Engineer: The target is a YlbF family regulator: MDIVERNVQILVSVIRQSSVYKEYKKQEEILSKQPELKDRVNRFRAGNYLAQREMEREHLFEKMDELVKESEELRKIPEVNAYLDAELALCRLIQKITRELTWGIGLDIPAL

The starting minibinder is: MSEEEEEKKKEKIRELIESSFLYKVADEIKKIMEETGGPLSSIEVIIALLRAQLELERMESILN

Predicted starting complex, target first:
Amino acid sequence: MDIVERNVQILVSVIRQSSVYKEYKKQEEILSKQPELKDRVNRFRAGNYLAQREMEREHLFEKMDELVKESEELRKIPEVNAYLDAELALCRLIQKITRELTWGIGLDIPAL
Amino acid sequence: MSEEEEEKKKEKIRELIESSFLYKVADEIKKIMEETGGPLSSIEVIIALLRAQLELERMESILN
């Protein structure tokens, strides 16, 4: 195992021990005890991702507004709200780490 | 729609874009595994994260 791979594995271990990761796993486990509800949430999550990937730019803002309304309806269920909050927090943690890596490397990227 | 209502809508849309980040990562992992036969090295996981971040930034651009 080279030095880069070792340090990445240390980072993964630190993430797995974080309160954000532990809260996500806790809420995932709680939601998993209600399979029908978990299925509704997972259909929403997949739909959100697919819309972002597939929808044409000119209709995307309106589609995302529809998804916001659907999310707000689902969040009326406390277990769903807690799960989606935990998911967002974990996503934000991973995004922060990814940005730190990108900025820290300092690649000279031409303007697009 | 008021300026305040428009900004609240944009913030909620930003949250949905951000909340799909792990799906974006999983999709990039799948692509690399299909190309290489898997499993991913630690470096390939980093590449998947960077590709997912680029896709997230593309989506966030709709809010500008």

Analyst: None of these binders has been made or tested; all structures and binding effects are predictions.

Engineer: Explain what K9R/I17L/L49S does to binding.

Analyst: It leaves predicted binding about unchanged, so the start remains the current lead. Arginine keeps lysine's salt bridge to target D65. Binder L17 sits more snugly against target Q52 and M64, while S49 gives up only a marginal contact with target I94.

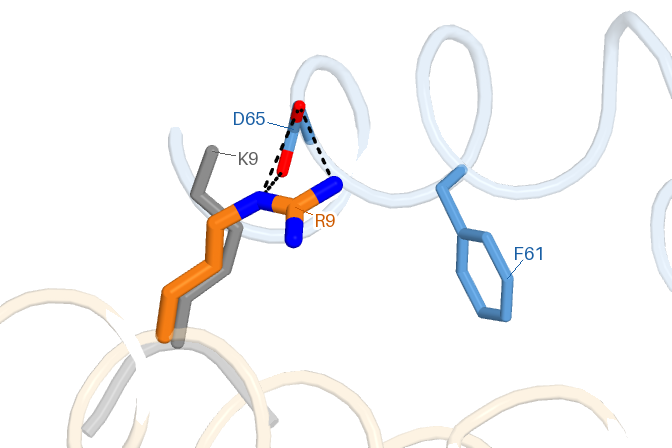
K9R near target F61 and D65, with the old side chain gray, the new one orange and target residues blue. Only one of the repeated predictions is pictured each time, with dashes for its possible hydrogen bonds; the text goes by what most predictions agree on, which may be fewer bonds.

Engineer: Would I62L tighten or loosen the grip on the target?

Analyst: Likely neither, the model says, so it is not kept. The side chain moves from target L60 to M55 and R57, with a backbone hydrogen bond to R57, apparently an even trade.

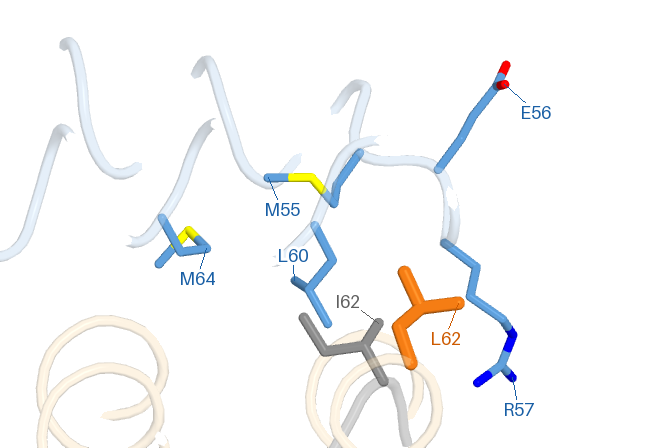
I62L beside target M55, R57 and L60.

Engineer: Which direction does binding move with E15W/S20E/Y23M?

Analyst: Downward, in the prediction. Binder W15 still rests on target L88, and E20 gains a salt bridge to target R45 while switching its hydrogen bond from Q52 to N48. Binder M23 keeps target Y49 but loses R45 and A46. Losing the broad aromatic ring may matter, though no mutation is isolated.

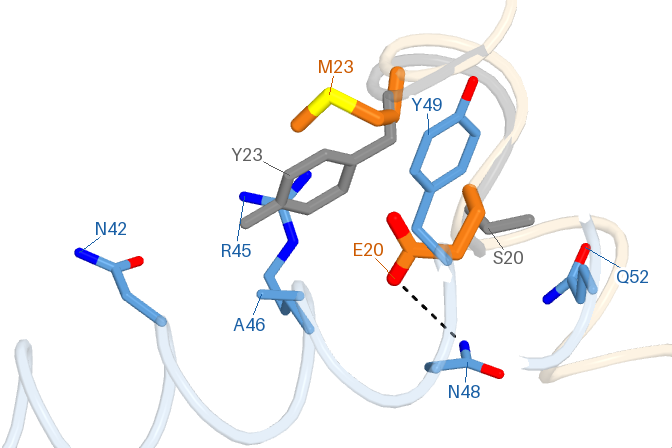
S20E and Y23M near target R45, A46, N48 and Y49.

Engineer: In the computational model, does Q53G tighten or loosen the complex?

Analyst: Neither; the modelled complex holds about as well, and the current lead stays. Glycine loses most of the contact with target T98, perhaps offset by gains such as a salt bridge from binder E60 to target R99.

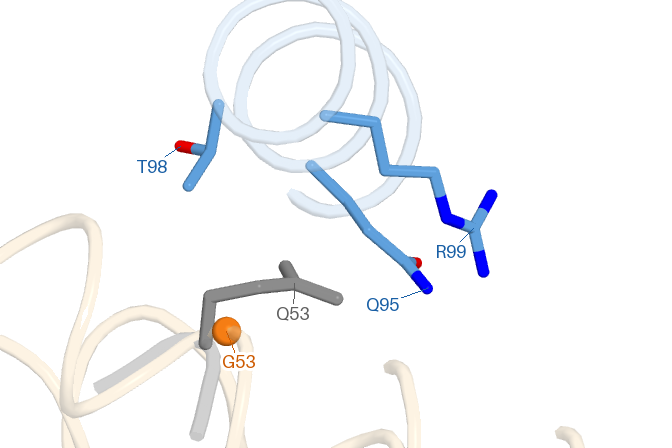
Q53G facing target Q95, T98 and R99.

Engineer: I'm deciding whether to order S19L. Does it bind better or worse than the current lead?

Analyst: Neither, it is predicted to be about the same. Leucine lies against target E87 and L88, which serine only grazes, but binder L22 loses target L90.

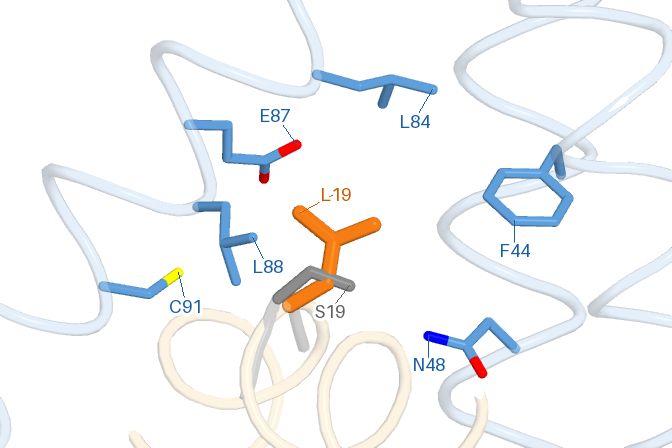
S19L beside target E87 and L88.

Engineer: With I17S/S19I/L22I, is binding tightened or loosened?

Analyst: Greatly loosened, by the look of the prediction. Binder S17 hydrogen-bonds to target Q52, I19 meets target L88, and I22 keeps target C91 but not L90. These modest shifts don't explain so large a drop.

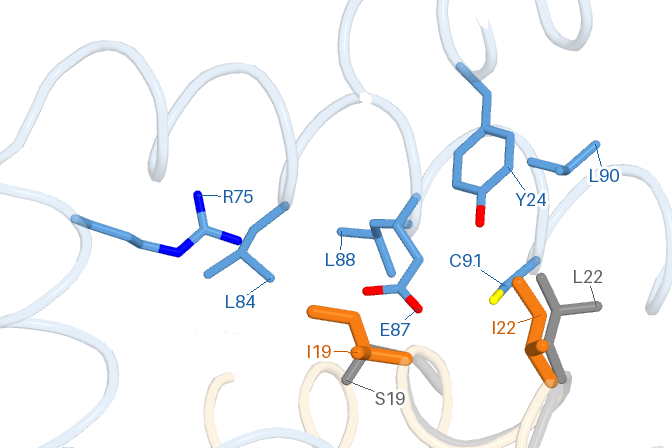
S19I and L22I near target L88, L90 and C91.

Engineer: Explain what S20F/F21L/L22V does to binding.

Analyst: It severely impairs predicted binding, and the candidate cannot be placed reliably. In the current lead, binder S20 hydrogen-bonds to target Q52, while F21 and L22 cover target L90, C91, I94 and Q95. Removing that hydroxyl or shrinking those hydrophobic side chains could each contribute.

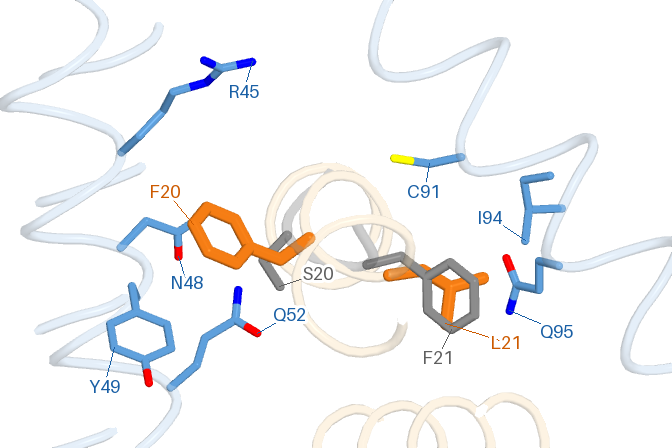
F21L and S20F with target Y49, Q52, C91, I94 and Q95.

Engineer: Would E11Y/K12N/R58F tighten or loosen the grip?

Analyst: Loosen it, according to the model. Binder N12 still touches target V68, and F58 finds no lasting partner. Neutral Y11 cannot keep the salt bridge to target R92, a plausible cost, although binder E15 picks one up.

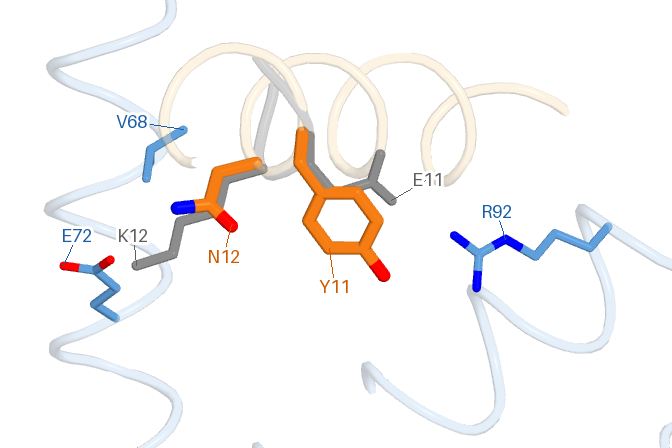
K12N and E11Y near target V68, E72 and R92.

Engineer: Which direction does binding move with E18Q/L22W/I43N?

Analyst: Downward, as computed. Binder Q18 reduces a salt bridge with target R92 to a hydrogen bond, bulky W22 trades target L90 for I94, and N43 loses a faint contact with target V4. Either the lost charge or the added bulk might be responsible.

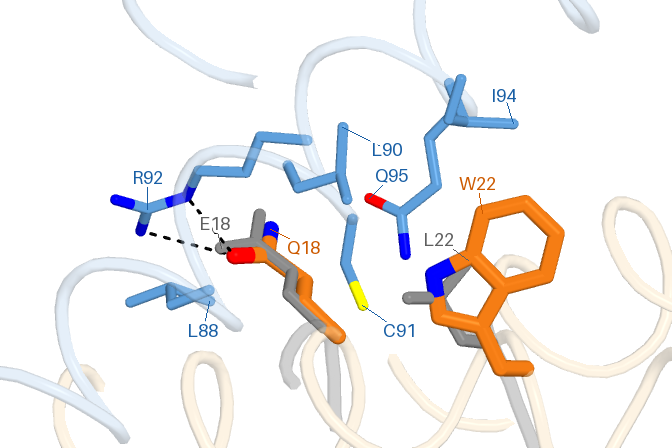
E18Q and L22W near target L90, C91, R92 and I94.

Engineer: In the model, does S19W/Q53Y/M59S tighten or loosen the complex?

Analyst: Neither; modelled binding is about level, so the current lead stands. Binder W19 spreads over target F44, R45, N48, L84, E87 and L88, and Y53 reaches target R99. Binder S59 loses target L60 but hydrogen-bonds to Q52. More contact alone does not appear to be enough.

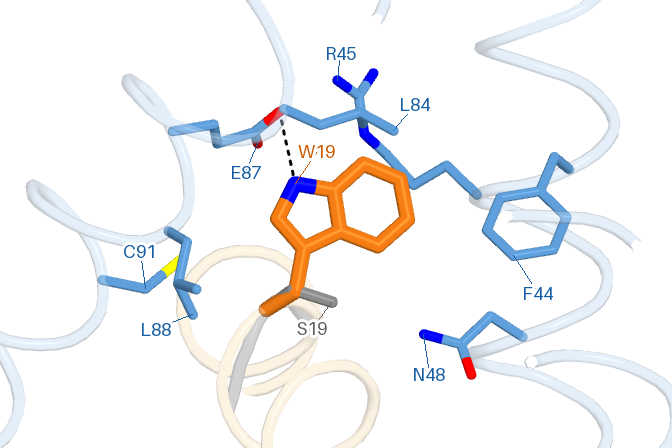
S19W among target F44, R45, N48, L84, E87 and L88.

Engineer: If I order F21N, should I expect better or worse binding?

Analyst: Far worse; predicted binding drops sharply, leaving no dependable bound arrangement. Phenylalanine lies against target C91, I94 and Q95, and small, polar asparagine probably cannot cover that largely nonpolar patch. This single mutation isolates the importance of binder F21.

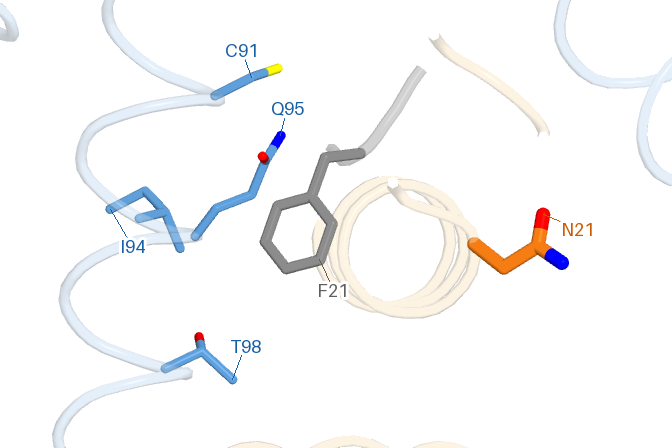
F21N laid onto the earlier design's pose, near target C91, I94 and Q95.

Engineer: With K9H/E18Y/F21H, is binding tightened or loosened?

Analyst: Much loosened, the prediction suggests. Binder H9 and Y18 still touch target D65 and R92, respectively, but lose both salt bridges. Binder H21 keeps phenylalanine's neighbours, though its more polar ring may suit them poorly. The effects cannot be separated here.

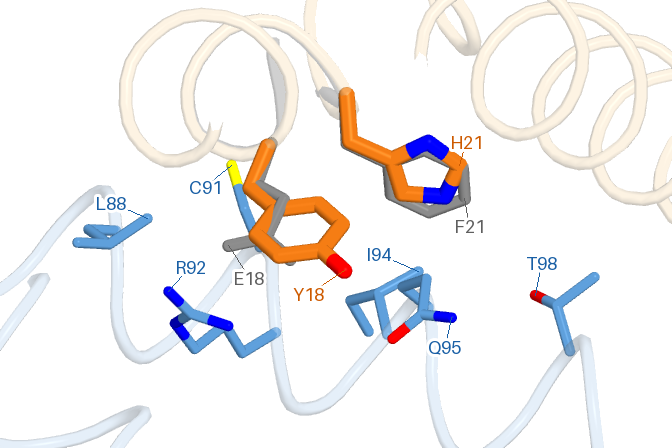
F21H and E18Y near target C91, R92, I94 and Q95.

Engineer: Explain what K12M/L16Y/I17S does to binding.

Analyst: It strongly impairs computed binding, with no trustworthy placement. In the current lead, binder L16 nestles among target F44, M64, L67 and V68, with K12 also on target V68. Tyrosine may be too large and polar for that pocket, but the other mutations could share the blame.

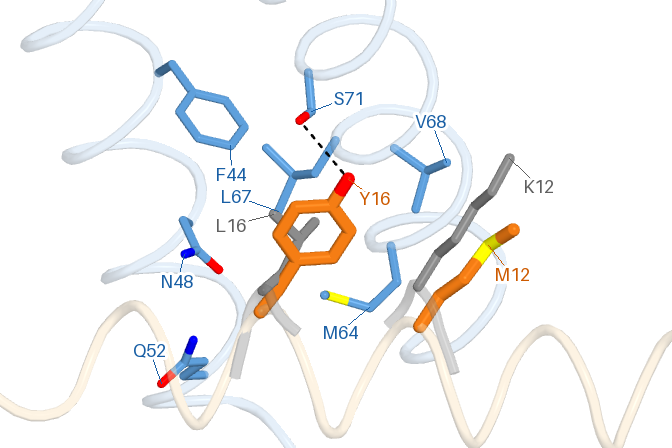
L16Y and K12M with target F44, M64, L67 and V68.

Engineer: Would E18D tighten or loosen the grip?

Analyst: Probably neither, in the model, so glutamate stays. Aspartate preserves the salt bridge to target R92 and the contacts with Q95, suggesting that a shorter acid serves equally well.

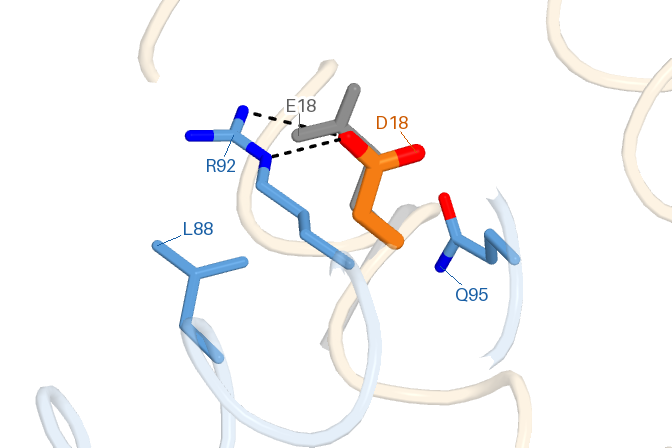
E18D beside target R92 and Q95.

Engineer: Which direction does binding move with I43E?

Analyst: Upward, in the prediction, and this candidate becomes the current lead. Isoleucine only brushes target V4, while glutamate sits near target D2 and E5, where like charges should repel. Binder S61 gains a hydrogen bond to target R57 elsewhere, but the local contacts don't explain the improvement.

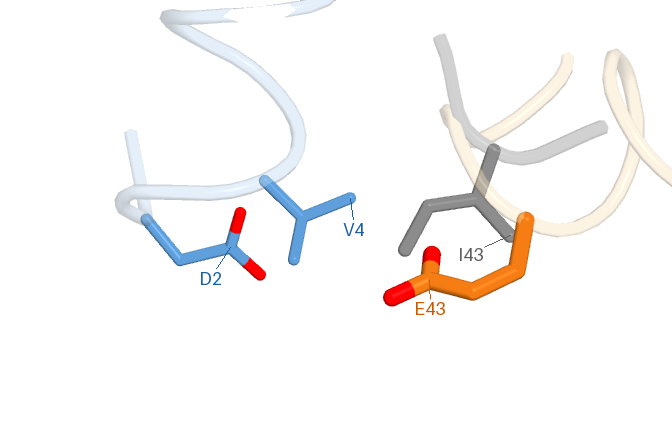
I43E near target D2 and V4.

Engineer: In the model, does K9R/L56V/I62L tighten or loosen the complex?

Analyst: It tightens the modelled complex, and all three mutations carry forward. Binder R9 keeps the salt bridge to target D65, V56 stays on target Q95, and L62 shifts from target L60 to R57. Earlier candidates containing K9R or I62L come out level, but the background differs, so V56 cannot simply take the credit.

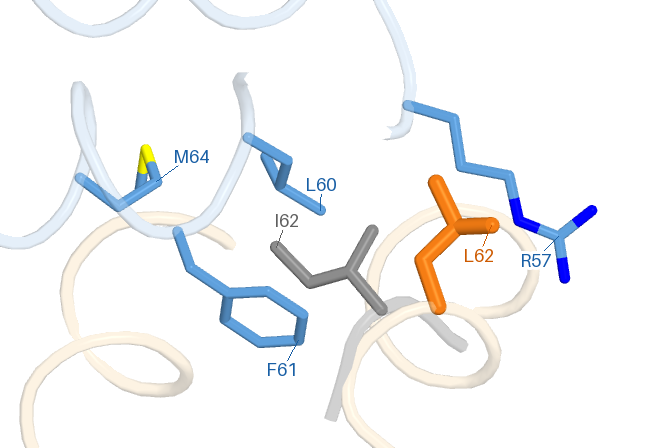
I62L near target R57, L60 and F61.

Engineer: I'm considering ordering L22Y. Is it better or worse than the current lead?

Analyst: Worse; expected binding drops, so leucine stays. Both side chains touch target C91, so the contacts offer no clear cause. The site may disfavor a larger, more polar ring.

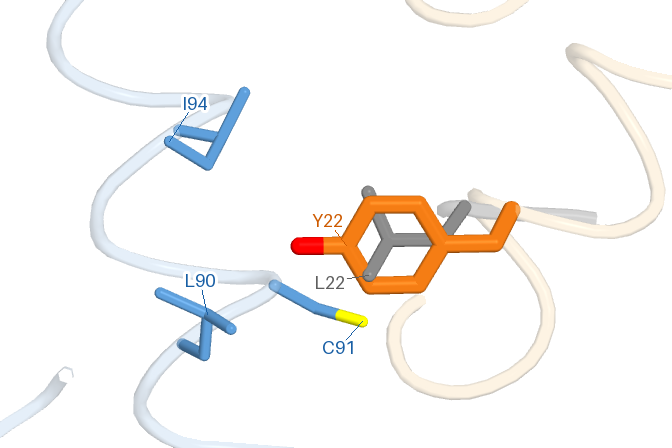
L22Y beside target L90, C91 and I94.

Engineer: With E6L/L50I/M59L, is binding tightened or loosened?

Analyst: Tightened, by the look of the model, making this the current lead. Binder position 6 has no stable target contact either way, and I50 eases off target T102. Binder L59 keeps target Q52 and swaps L60 for M55. Elsewhere, binder K10, L54 and R58 gain contacts with target F61, I109 and M55, respectively, so the benefit may be distributed.

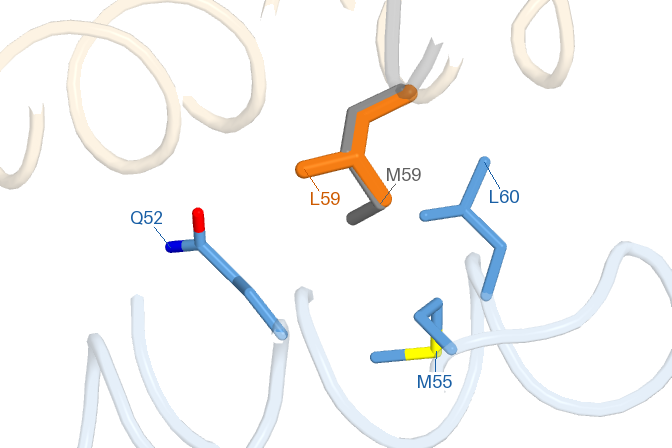
M59L among target Q52, M55 and L60.

Engineer: Explain what D27E does to binding.

Analyst: It leaves predicted binding essentially unchanged and is not kept. Glutamate still leans on target Y49 but loses aspartate's hydrogen bond, which therefore seems dispensable.

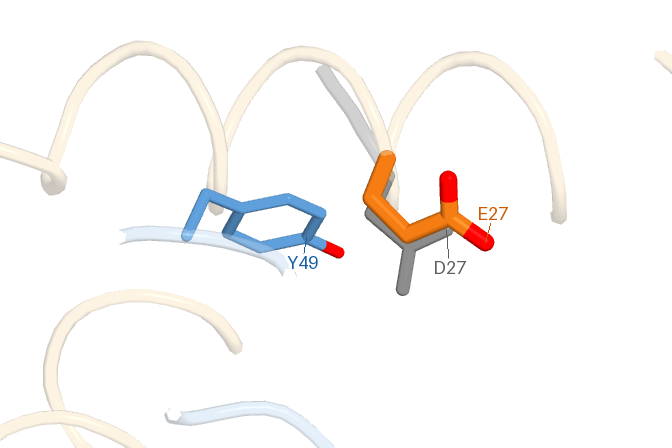
D27E beside target Y49.

Engineer: Which design ranks best overall?

Analyst: The one carrying E6L/K9R/I43E/L50I/L56V/M59L/I62L, predicted to bind far better than the start: MSEEELEKRKEKIRELIESSFLYKVADEIKKIMEETGGPLSSEEVIIALIRAQLEVERLESLLN

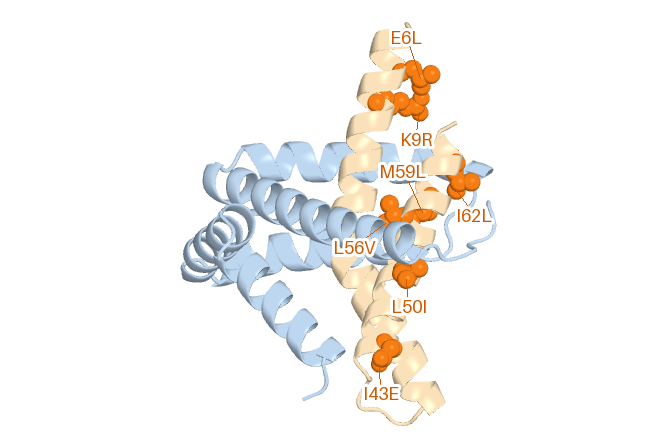
The final complex, with the target pale blue, the binder pale orange and side chains that differ from the start as orange spheres.

Engineer: What does this target want from a binder?

Analyst: The predictions favor hydrophobic anchors on the binder's first helix: F21 against target C91, I94 and Q95, leucine at 22 beside it and, less directly supported, L16 in the pocket of target F44, M64, L67 and V68. Around them, they favor keeping a positive residue at 9 for target D65, acids at 11 and 18 for target R92, and S20 and Y23 near target Y49, though that evidence comes mostly from combined mutations.

On the second helix, they favor E43, for unclear reasons, and the aliphatic set I50, V56, L59 and L62, none individually shown to help. Binder positions 19 and 53 tolerate quite different sizes without predicted gain. The changes to avoid are polar residues at 21, large aromatics at 22 and probably 16, and combinations that remove the flanking salt bridges.